# Replacements in an antibody Fv against a Rieske domain protein

The target is a Rieske [2Fe-2S] domain-containing protein from Bacteroidota.

Target sequence: MDRKNFIKTCGFACIGGAVLSPLLQGCATADHYVKADTKGNILVIKKAEFIKTGGSGKASYHKYVILKNQQFGFPICIYRFAADEYTALLMRCTHKGCEVKPQGDFLVCPCHGSEFTNRGVVQSAPAQENLKAFIIKTDNENIYIQV

Starting Fv, numbered sequentially along each chain: VH: QVQLQESGAELVRPGASVKLSCKASGYTFTNSQINWVKQRPGQGLEWIGNINPNDGNTNYNQKFKDKATLTVDKSSNTAYIQLSSPTSEDSAVYYCTRDYNKSDYWGQGTTLTVSA VL: DIQLTQSPALMSASPGEKVTMTCSASSSVLFLYWYQQKPRSSPKPWIYLANSLRSGVPARFSGSGSGTSYSLTISSMEAEDAATYYCQQDNPGSATFGGGTKLELK

Predicted structure:
Amino acid sequence: MDRKNFIKTCGFACIGGAVLSPLLQGCATADHYVKADTKGNILVIKKAEFIKTGGSGKASYHKYVILKNQQFGFPICIYRFAADEYTALLMRCTHKGCEVKPQGDFLVCPCHGSEFTNRGVVQSAPAQENLKAFIIKTDNENIYIQV
Amino acid sequence: QVQLQESGAELVRPGASVKLSCKASGYTFTNSQINWVKQRPGQGLEWIGNINPNDGNTNYNQKFKDKATLTVDKSSNTAYIQLSSPTSEDSAVYYCTRDYNKSDYWGQGTTLTVSA
Amino acid sequence: DIQLTQSPALMSASPGEKVTMTCSASSSVLFLYWYQQKPRSSPKPWIYLANSLRSGVPARFSGSGSGTSYSLTISSMEAEDAATYYCQQDNPGSATFGGGTKLELK
Repeated sequence: MDRKNFIKTCGFACIGGAVLSPLLQGCATADHYVKADTKGNILVIKKAEFIKTGGSGKASYHKYVILKNQQFGFPICIYRFAADEYTALLMRCTHKGCEVKPQGDFLVCPCHGSEFTNRGVVQSAPAQENLKAFIIKTDNENIYIQV
Repeated sequence: QVQLQESGAELVRPGASVKLSCKASGYTFTNSQINWVKQRPGQGLEWIGNINPNDGNTNYNQKFKDKATLTVDKSSNTAYIQLSSPTSEDSAVYYCTRDYNKSDYWGQGTTLTVSA
Repeated sequence: DIQLTQSPALMSASPGEKVTMTCSASSSVLFLYWYQQKPRSSPKPWIYLANSLRSGVPARFSGSGSGTSYSLTISSMEAEDAATYYCQQDNPGSATFGGGTKLELK
């Protein structure tokens, strides 16, 4: 792909020259951000937030969604494993407090390379503690996150 | 498979502090709350409180806030309930449970007897 | 604290009879559960989310309700259904049990 064609192909989010793979990934795989309703100490998110737009009869689900919040100073990553099985993880690295980033089925700290499973379990140093995980309950329509 | 293994039966004298344990296996210990439930002989179920093993945060039934102390040891995947100044009213079966939604699991119960 | 009142405290039913017992809350409940307990046994999780049966629970059982009013129904009583049934609510940070309904075989 030459520089002109690359710019045209990714013109909605890209720049010319040696366009970085992270920018192309960002254009193609942008994270899904959600809002929650608040009921006291509970954040409420619709299960429908995991349904990918444009579905035409085939169920297709986001692996995770990201909830912005002010209470903890970091976003919350919510992984979906099944219709009634989720994990809510504070996106704060337990090593030095950098914001971790979901990478498909795991989370990576960009500062020092610590890795965590999609259930928040620490996998790679320098972090030695699991991510903060919130208690989740569900009903047929909603995910309830106890903060 | 999920298991909650509680400590064995205890016989204590009045006033002698006691600590009961609940060892969890088969799941990520820090991702689910542990609840403690009391049942006296021939009586109903009473919720004592819960603990989030991730951060140690606790909630107590007001009736038990001065009686029970809930703790966890993340390195051994074990939850504890400590009863202060036991009396005969504390003689009961004590259950630990994990979550109350679809994944609700109960330990087998620990019988505590408080007698002189 | 949310108080749960179960009614009746004691009831009897003959084989084949329809059984209905209730659980009323002092304020609205987010999550409601039912437990079956037989003598000398730990409580068994029976119904979760008010109306969803746990694996292994016979299809003759059902749960219904929302807000402050809930019920457990057995469409046709069987001898093995004689037990004490407890409702439980879980608004995060505070859980409570009802006083129980003892169901006896007539």

All structures and binding outcomes here are computed, not measured.

## Variant 1

For the heavy-chain Y100I + light-chain G93V variant, predicted binding strength shrinks sharply, and no reliable complex emerges. Neither original residue holds a steady target contact, so the contacts leave this loss unexplained. The starting design remains the running best.

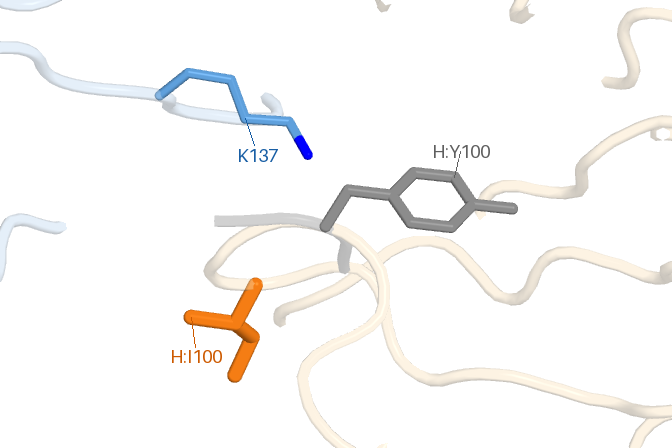
Heavy-chain Y100I overlaid on the earlier pose, with the old side chain gray, the new one orange and target Lys137 blue. In every panel, a dashed line is a polar contact in that particular model; only those that persist from model to model count as bonds in the text.

## Variant 2

If heavy-chain N52Q + light-chain D90E is made, binding is likely to be better. The longer light-chain Glu90 keeps the salt bridge to target Lys137, while heavy-chain Gln52 gives up packing against target Ile135. Elsewhere, the light chain gains packing on target Ile42 and Tyr144, suggesting a favorable resettling. Both replacements carry forward.

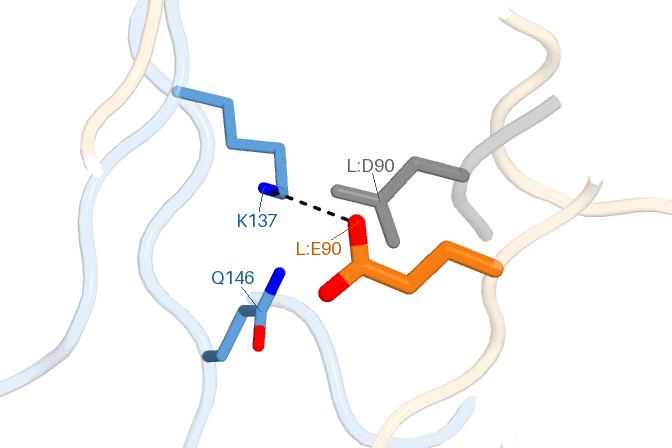
Light-chain D90E with target Lys137 and Gln146.

## Variant 3

Heavy-chain N101G + light-chain F31K is flagged for a possible large affinity loss. Heavy-chain Asn101 hydrogen-bonds to target Asp84 and Thr138, and light-chain Phe31 lies against target Ile42, Lys137 and Tyr144. Removing one side chain and putting positive charge beside target Lys137 may explain why the variant cannot be placed reliably.

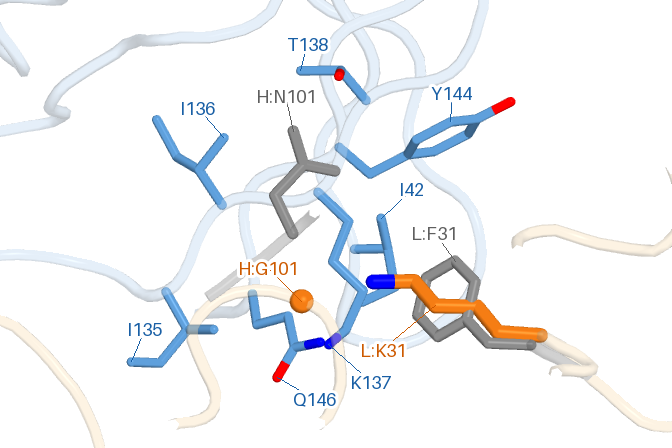
Heavy-chain N101G + light-chain F31K on the earlier pose, with target Ile42, Lys137, Thr138 and Tyr144.

## Variant 4

Carrying heavy-chain N54G + heavy-chain N101Q + light-chain P92D, the binder is predicted to outperform the running best. Heavy-chain Gln101 trades the asparagine's contacts for packing on target Glu85, Tyr86 and Ile136, hydrogen-bonding to the backbones of the latter two.

Its extra reach may outweigh losses elsewhere: heavy-chain Gly54 drops faint contacts, and light-chain Asp92 only grazes target Asn41, where proline rests on both Asn41 and Ile42. No replacement is tested alone, and all three carry forward.

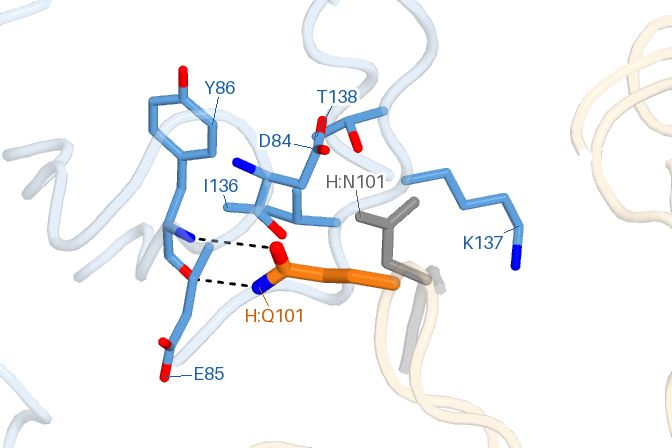
Heavy-chain N101Q with target Glu85, Tyr86, Ile136 and Thr138.

## Variant 5

Heavy-chain N31S + heavy-chain D55Y is modelled as strongly affinity-lowering. Serine loses the asparagine's hydrogen bond to the target Arg119 backbone and its packing on target Ala133. Tyrosine lies against target Leu131 and Lys132 and bonds to the lysine's backbone, but cannot reproduce the aspartate's salt bridge with it.

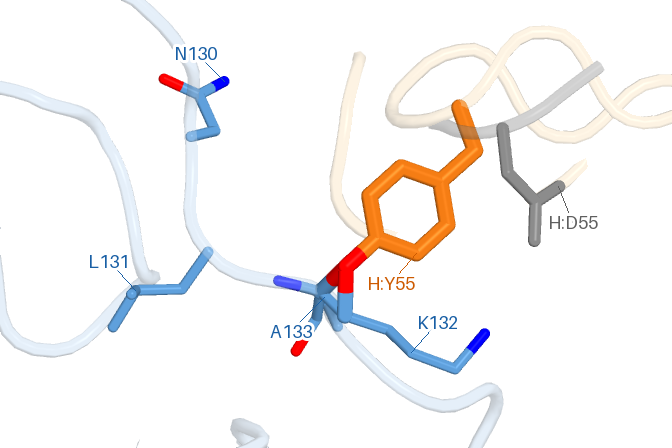
Heavy-chain D55Y with target Leu131 and Lys132.

## Variant 6

Introducing heavy-chain D55Y + light-chain S52N is expected to lower binding greatly. Tyrosine again exchanges the salt bridge to target Lys132 for packing and a backbone hydrogen bond. Light-chain Asn52 adds only glancing contact with target Asp139 and Asn140, so the missing charge pair seems the likelier cause.

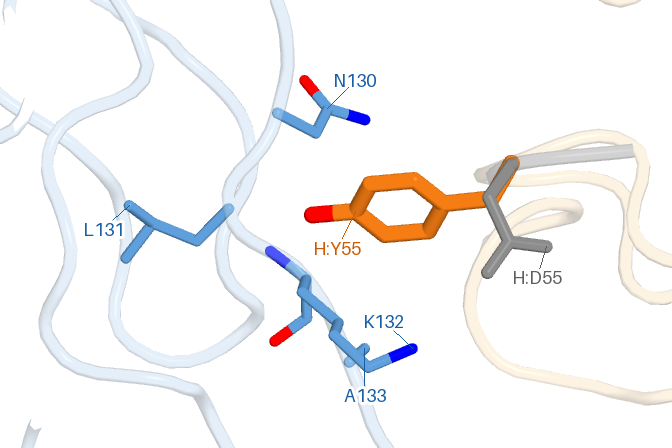
Heavy-chain D55Y with target Asn130 through Ala133.

## Variant 7

For heavy-chain N31Q + light-chain F31E, computed binding strength falls steeply, leaving no dependable pose. Glutamate puts a charge where the phenylalanine ring covers target Ile42, Lys137 and Tyr144, probably a poor substitute for nonpolar packing. The longer heavy-chain Gln31 may also disturb the hydrogen bond to target Arg119.

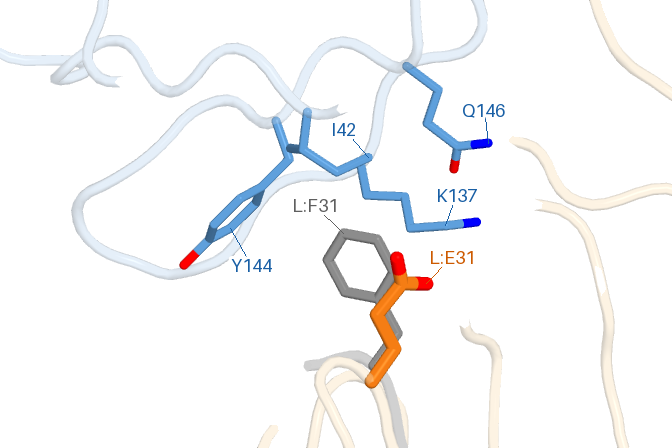
Light-chain F31E on the earlier pose, with target Ile42, Lys137 and Tyr144.

## Variant 8

With heavy-chain Q33W + heavy-chain Y100V, binding is likely to be far poorer. In the running best, heavy-chain Gln33 rests on target Ile135, and heavy-chain Tyr100 now hydrogen-bonds to target Arg119 and the Tyr86 backbone. The variant docks differently, with tryptophan meeting target Asn41 and Gln71 and valine brushing target Lys132 and Ala133. Added bulk or the lost hydroxyl could drive the shift.

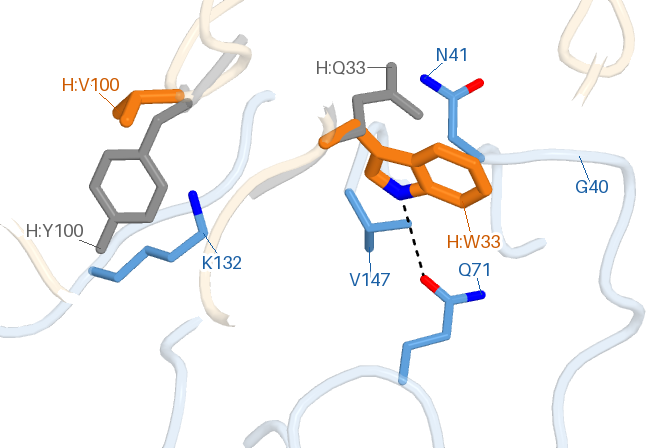
Heavy-chain Q33W + Y100V, the old binder overlaid on the new pose, with target Asn41, Gln71 and Lys132.

## Variant 9

The flag on heavy-chain D55Y + heavy-chain N57D + light-chain G93L is a predicted affinity loss. Tyrosine once more offers target Lys132 packing instead of a salt bridge. Heavy-chain Asp57 makes no steady contact, so its charge apparently cannot stand in, and light-chain Leu93 merely skims target Gln146.

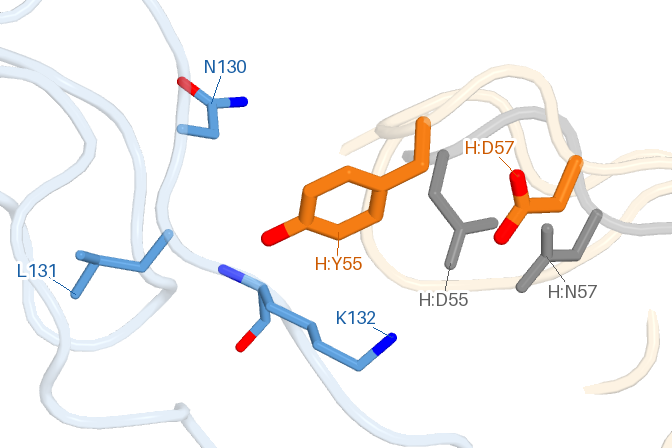
Heavy-chain D55Y + N57D with target Asn130, Leu131 and Lys132.

## Variant 10

The binder carrying heavy-chain Y100L + light-chain L30M + light-chain L49K falls far below the running best in predicted binding, and its placement is uncertain. Leucine cannot supply the tyrosine's hydrogen bonds to target Tyr86 and Arg119. Disturbed packing of light-chain Leu30 on target Ile42, and of light-chain Leu49 on target Thr138 and Asp139, may also contribute.

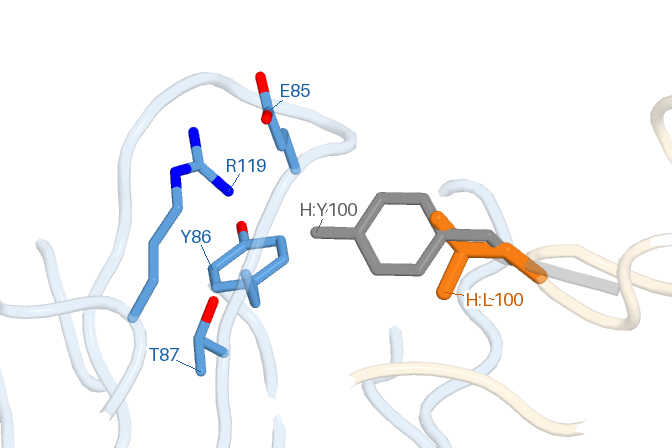
Heavy-chain Y100L on the earlier pose, with target Glu85, Tyr86 and Arg119.

## Variant 11

Heavy-chain S32T + heavy-chain Q101E + light-chain Y48R is computed to be severely affinity-lowering, with no trustworthy complex. Glutamate lacks the glutamine's side-chain hydrogen-bond donor and may be repelled by target Asp84 and Glu85. Heavy-chain Ser32 and light-chain Tyr48 touch the target only lightly, though their replacements could still interfere.

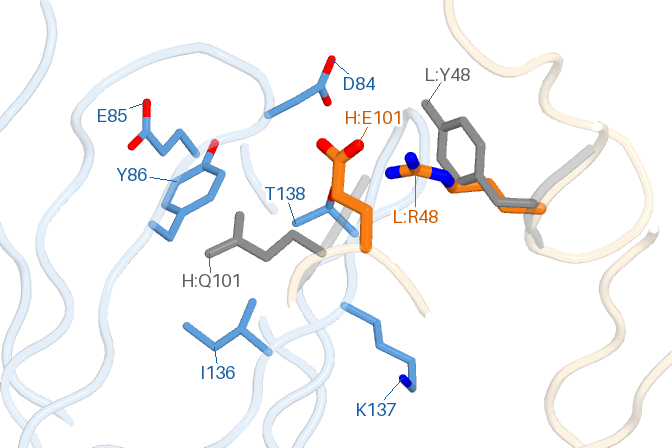
Heavy-chain Q101E + light-chain Y48R on the earlier pose, with target Asp84, Glu85, Tyr86 and Thr138.

## Variant 12

Introducing heavy-chain D55Q + light-chain F31D + light-chain L49D is predicted to cut binding sharply. The replacements remove the charge pairing with target Lys132, strip the ring from target Ile42 and Tyr144, and set an acid beside target Asp139. Without a credible pose, any of these remains a plausible cause.

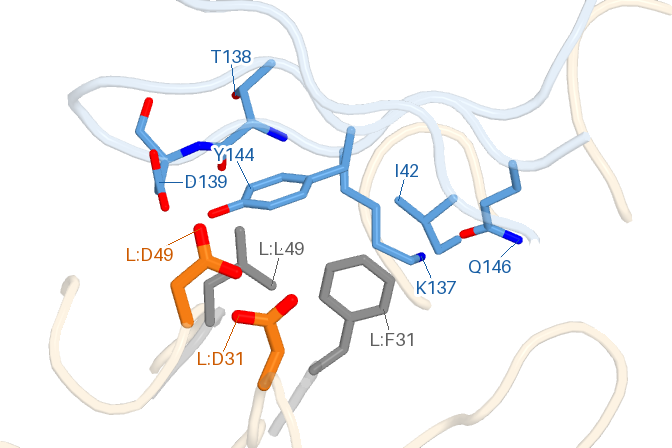
Light-chain F31D + L49D on the earlier pose, with target Ile42, Asp139 and Tyr144.

## Variant 13

If heavy-chain T30I + Q33V + Q52L is made, binding is likely to be much poorer. Isoleucine turns a hydrogen bond with target Asn130 into packing, and valine and leucine both meet target Ile135. However, heavy-chain Asp55 and Lys74 lose their salt bridges to target Lys132 and Glu129, a cost the nonpolar contacts apparently do not repay.

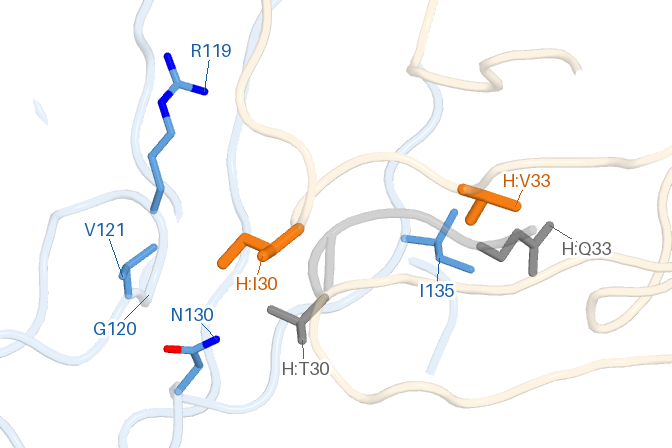
Heavy-chain T30I + Q33V with target Val121, Asn130 and Ile135.

## Variant 14

Heavy-chain F29Y + T30L is flagged for a large predicted affinity gain. Tyrosine leans on target Arg119, where phenylalanine makes no steady contact. Leucine exchanges the threonine's hydrogen bond to target Asn130 for packing across target Gly120, Val121, Asn130 and Ala133, a partly nonpolar patch that plausibly suits it.

Neighbors adjust too. Heavy-chain Asn31 moves its hydrogen bond from the target Arg119 backbone to that of Tyr86, and heavy-chain Gln52 engages target Ala133 and Ile135, although the salt bridge to target Glu129 and a backbone bond to target Ile136 disappear. The credit belongs to the pair, and both carry forward.

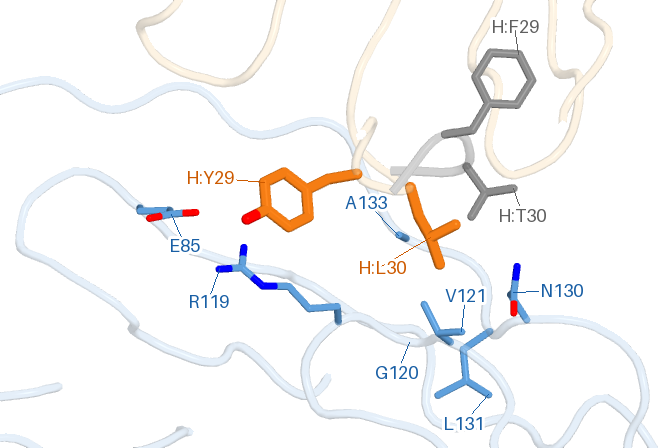
Heavy-chain F29Y + T30L with target Arg119, Gly120, Val121, Asn130 and Ala133.

## Variant 15

Carrying heavy-chain Y100Q + light-chain Y33F, the binder is expected to underperform the running best. Glutamine loses the tyrosine's hydrogen bonds to target Glu85 and Arg119, while phenylalanine, lacking a hydroxyl, rests against target Lys137 without bonding to it. Salt bridges from heavy-chain Asp99 and Lys102 to target Lys137 and Asp84 also vanish, suggesting an interdependent polar network.

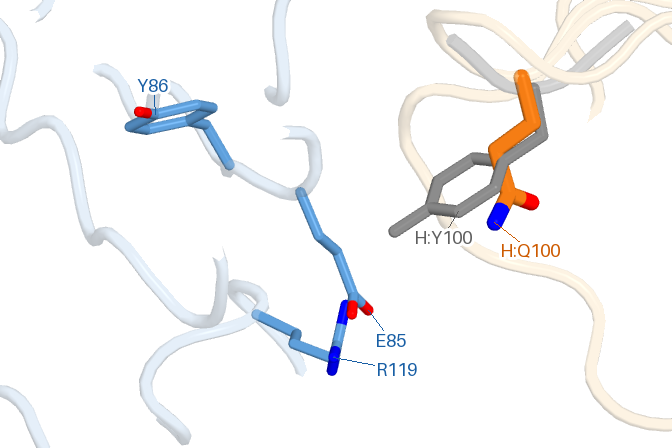
Heavy-chain Y100Q with target Glu85, Tyr86 and Arg119.

## Variant 16

Heavy-chain Y29W + heavy-chain Q101Y + light-chain L30K is modelled as strongly affinity-lowering, and no convincing pose results. Tryptophan may fit poorly against target Arg119, and tyrosine may crowd the glutamine's site at target Glu85, Tyr86 and Ile136. Lysine also risks repulsion where light-chain Leu30 contacts target Lys39 and Ile42.

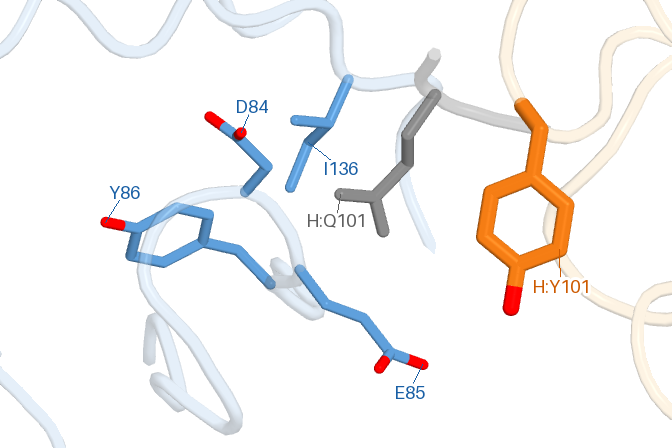
Heavy-chain Q101Y on the earlier pose, with target Glu85, Tyr86 and Ile136.

## What the target wants

The best predicted design is variant 14, far ahead of the start. It combines heavy-chain F29Y + T30L + N52Q + N54G + N101Q with light-chain D90E + P92D.

Final sequence: VH: QVQLQESGAELVRPGASVKLSCKASGYTYLNSQINWVKQRPGQGLEWIGNIQPGDGNTNYNQKFKDKATLTVDKSSNTAYIQLSSPTSEDSAVYYCTRDYQKSDYWGQGTTLTVSA VL: DIQLTQSPALMSASPGEKVTMTCSASSSVLFLYWYQQKPRSSPKPWIYLANSLRSGVPARFSGSGSGTSYSLTISSMEAEDAATYYCQQENDGSATFGGGTKLELK

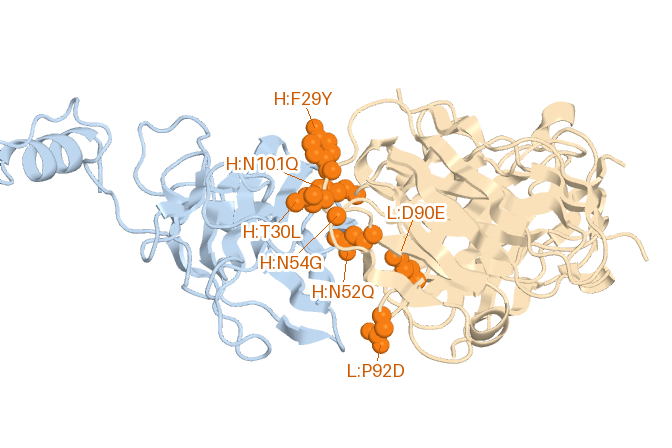
The whole final complex, target pale blue and binder pale orange, with side chains that differ from the start as orange spheres.

On the heavy chain, the predictions favor Tyr29 against target Arg119, nonpolar Leu30 on the patch around target Val121, and acidic Asp55 facing target Lys132. They also favor a hydrogen-bonding aromatic at heavy-chain 100 and a long, neutral amide at 101, both beside target Glu85.

On the light chain, they favor nonpolar Leu30 and aromatic Phe31 over target Ile42, with Leu49 against target Asp139. Target Lys137 is held by light-chain Tyr33 and Glu90 together with heavy-chain Asp99.

The predictions disfavor charge at light-chain 30, 31 or 49, losing heavy-chain Asp55 or Tyr100, and glycine, glutamate or tyrosine at heavy-chain 101. Because every variant combines replacements, each preference is an inference, firmest where it recurs.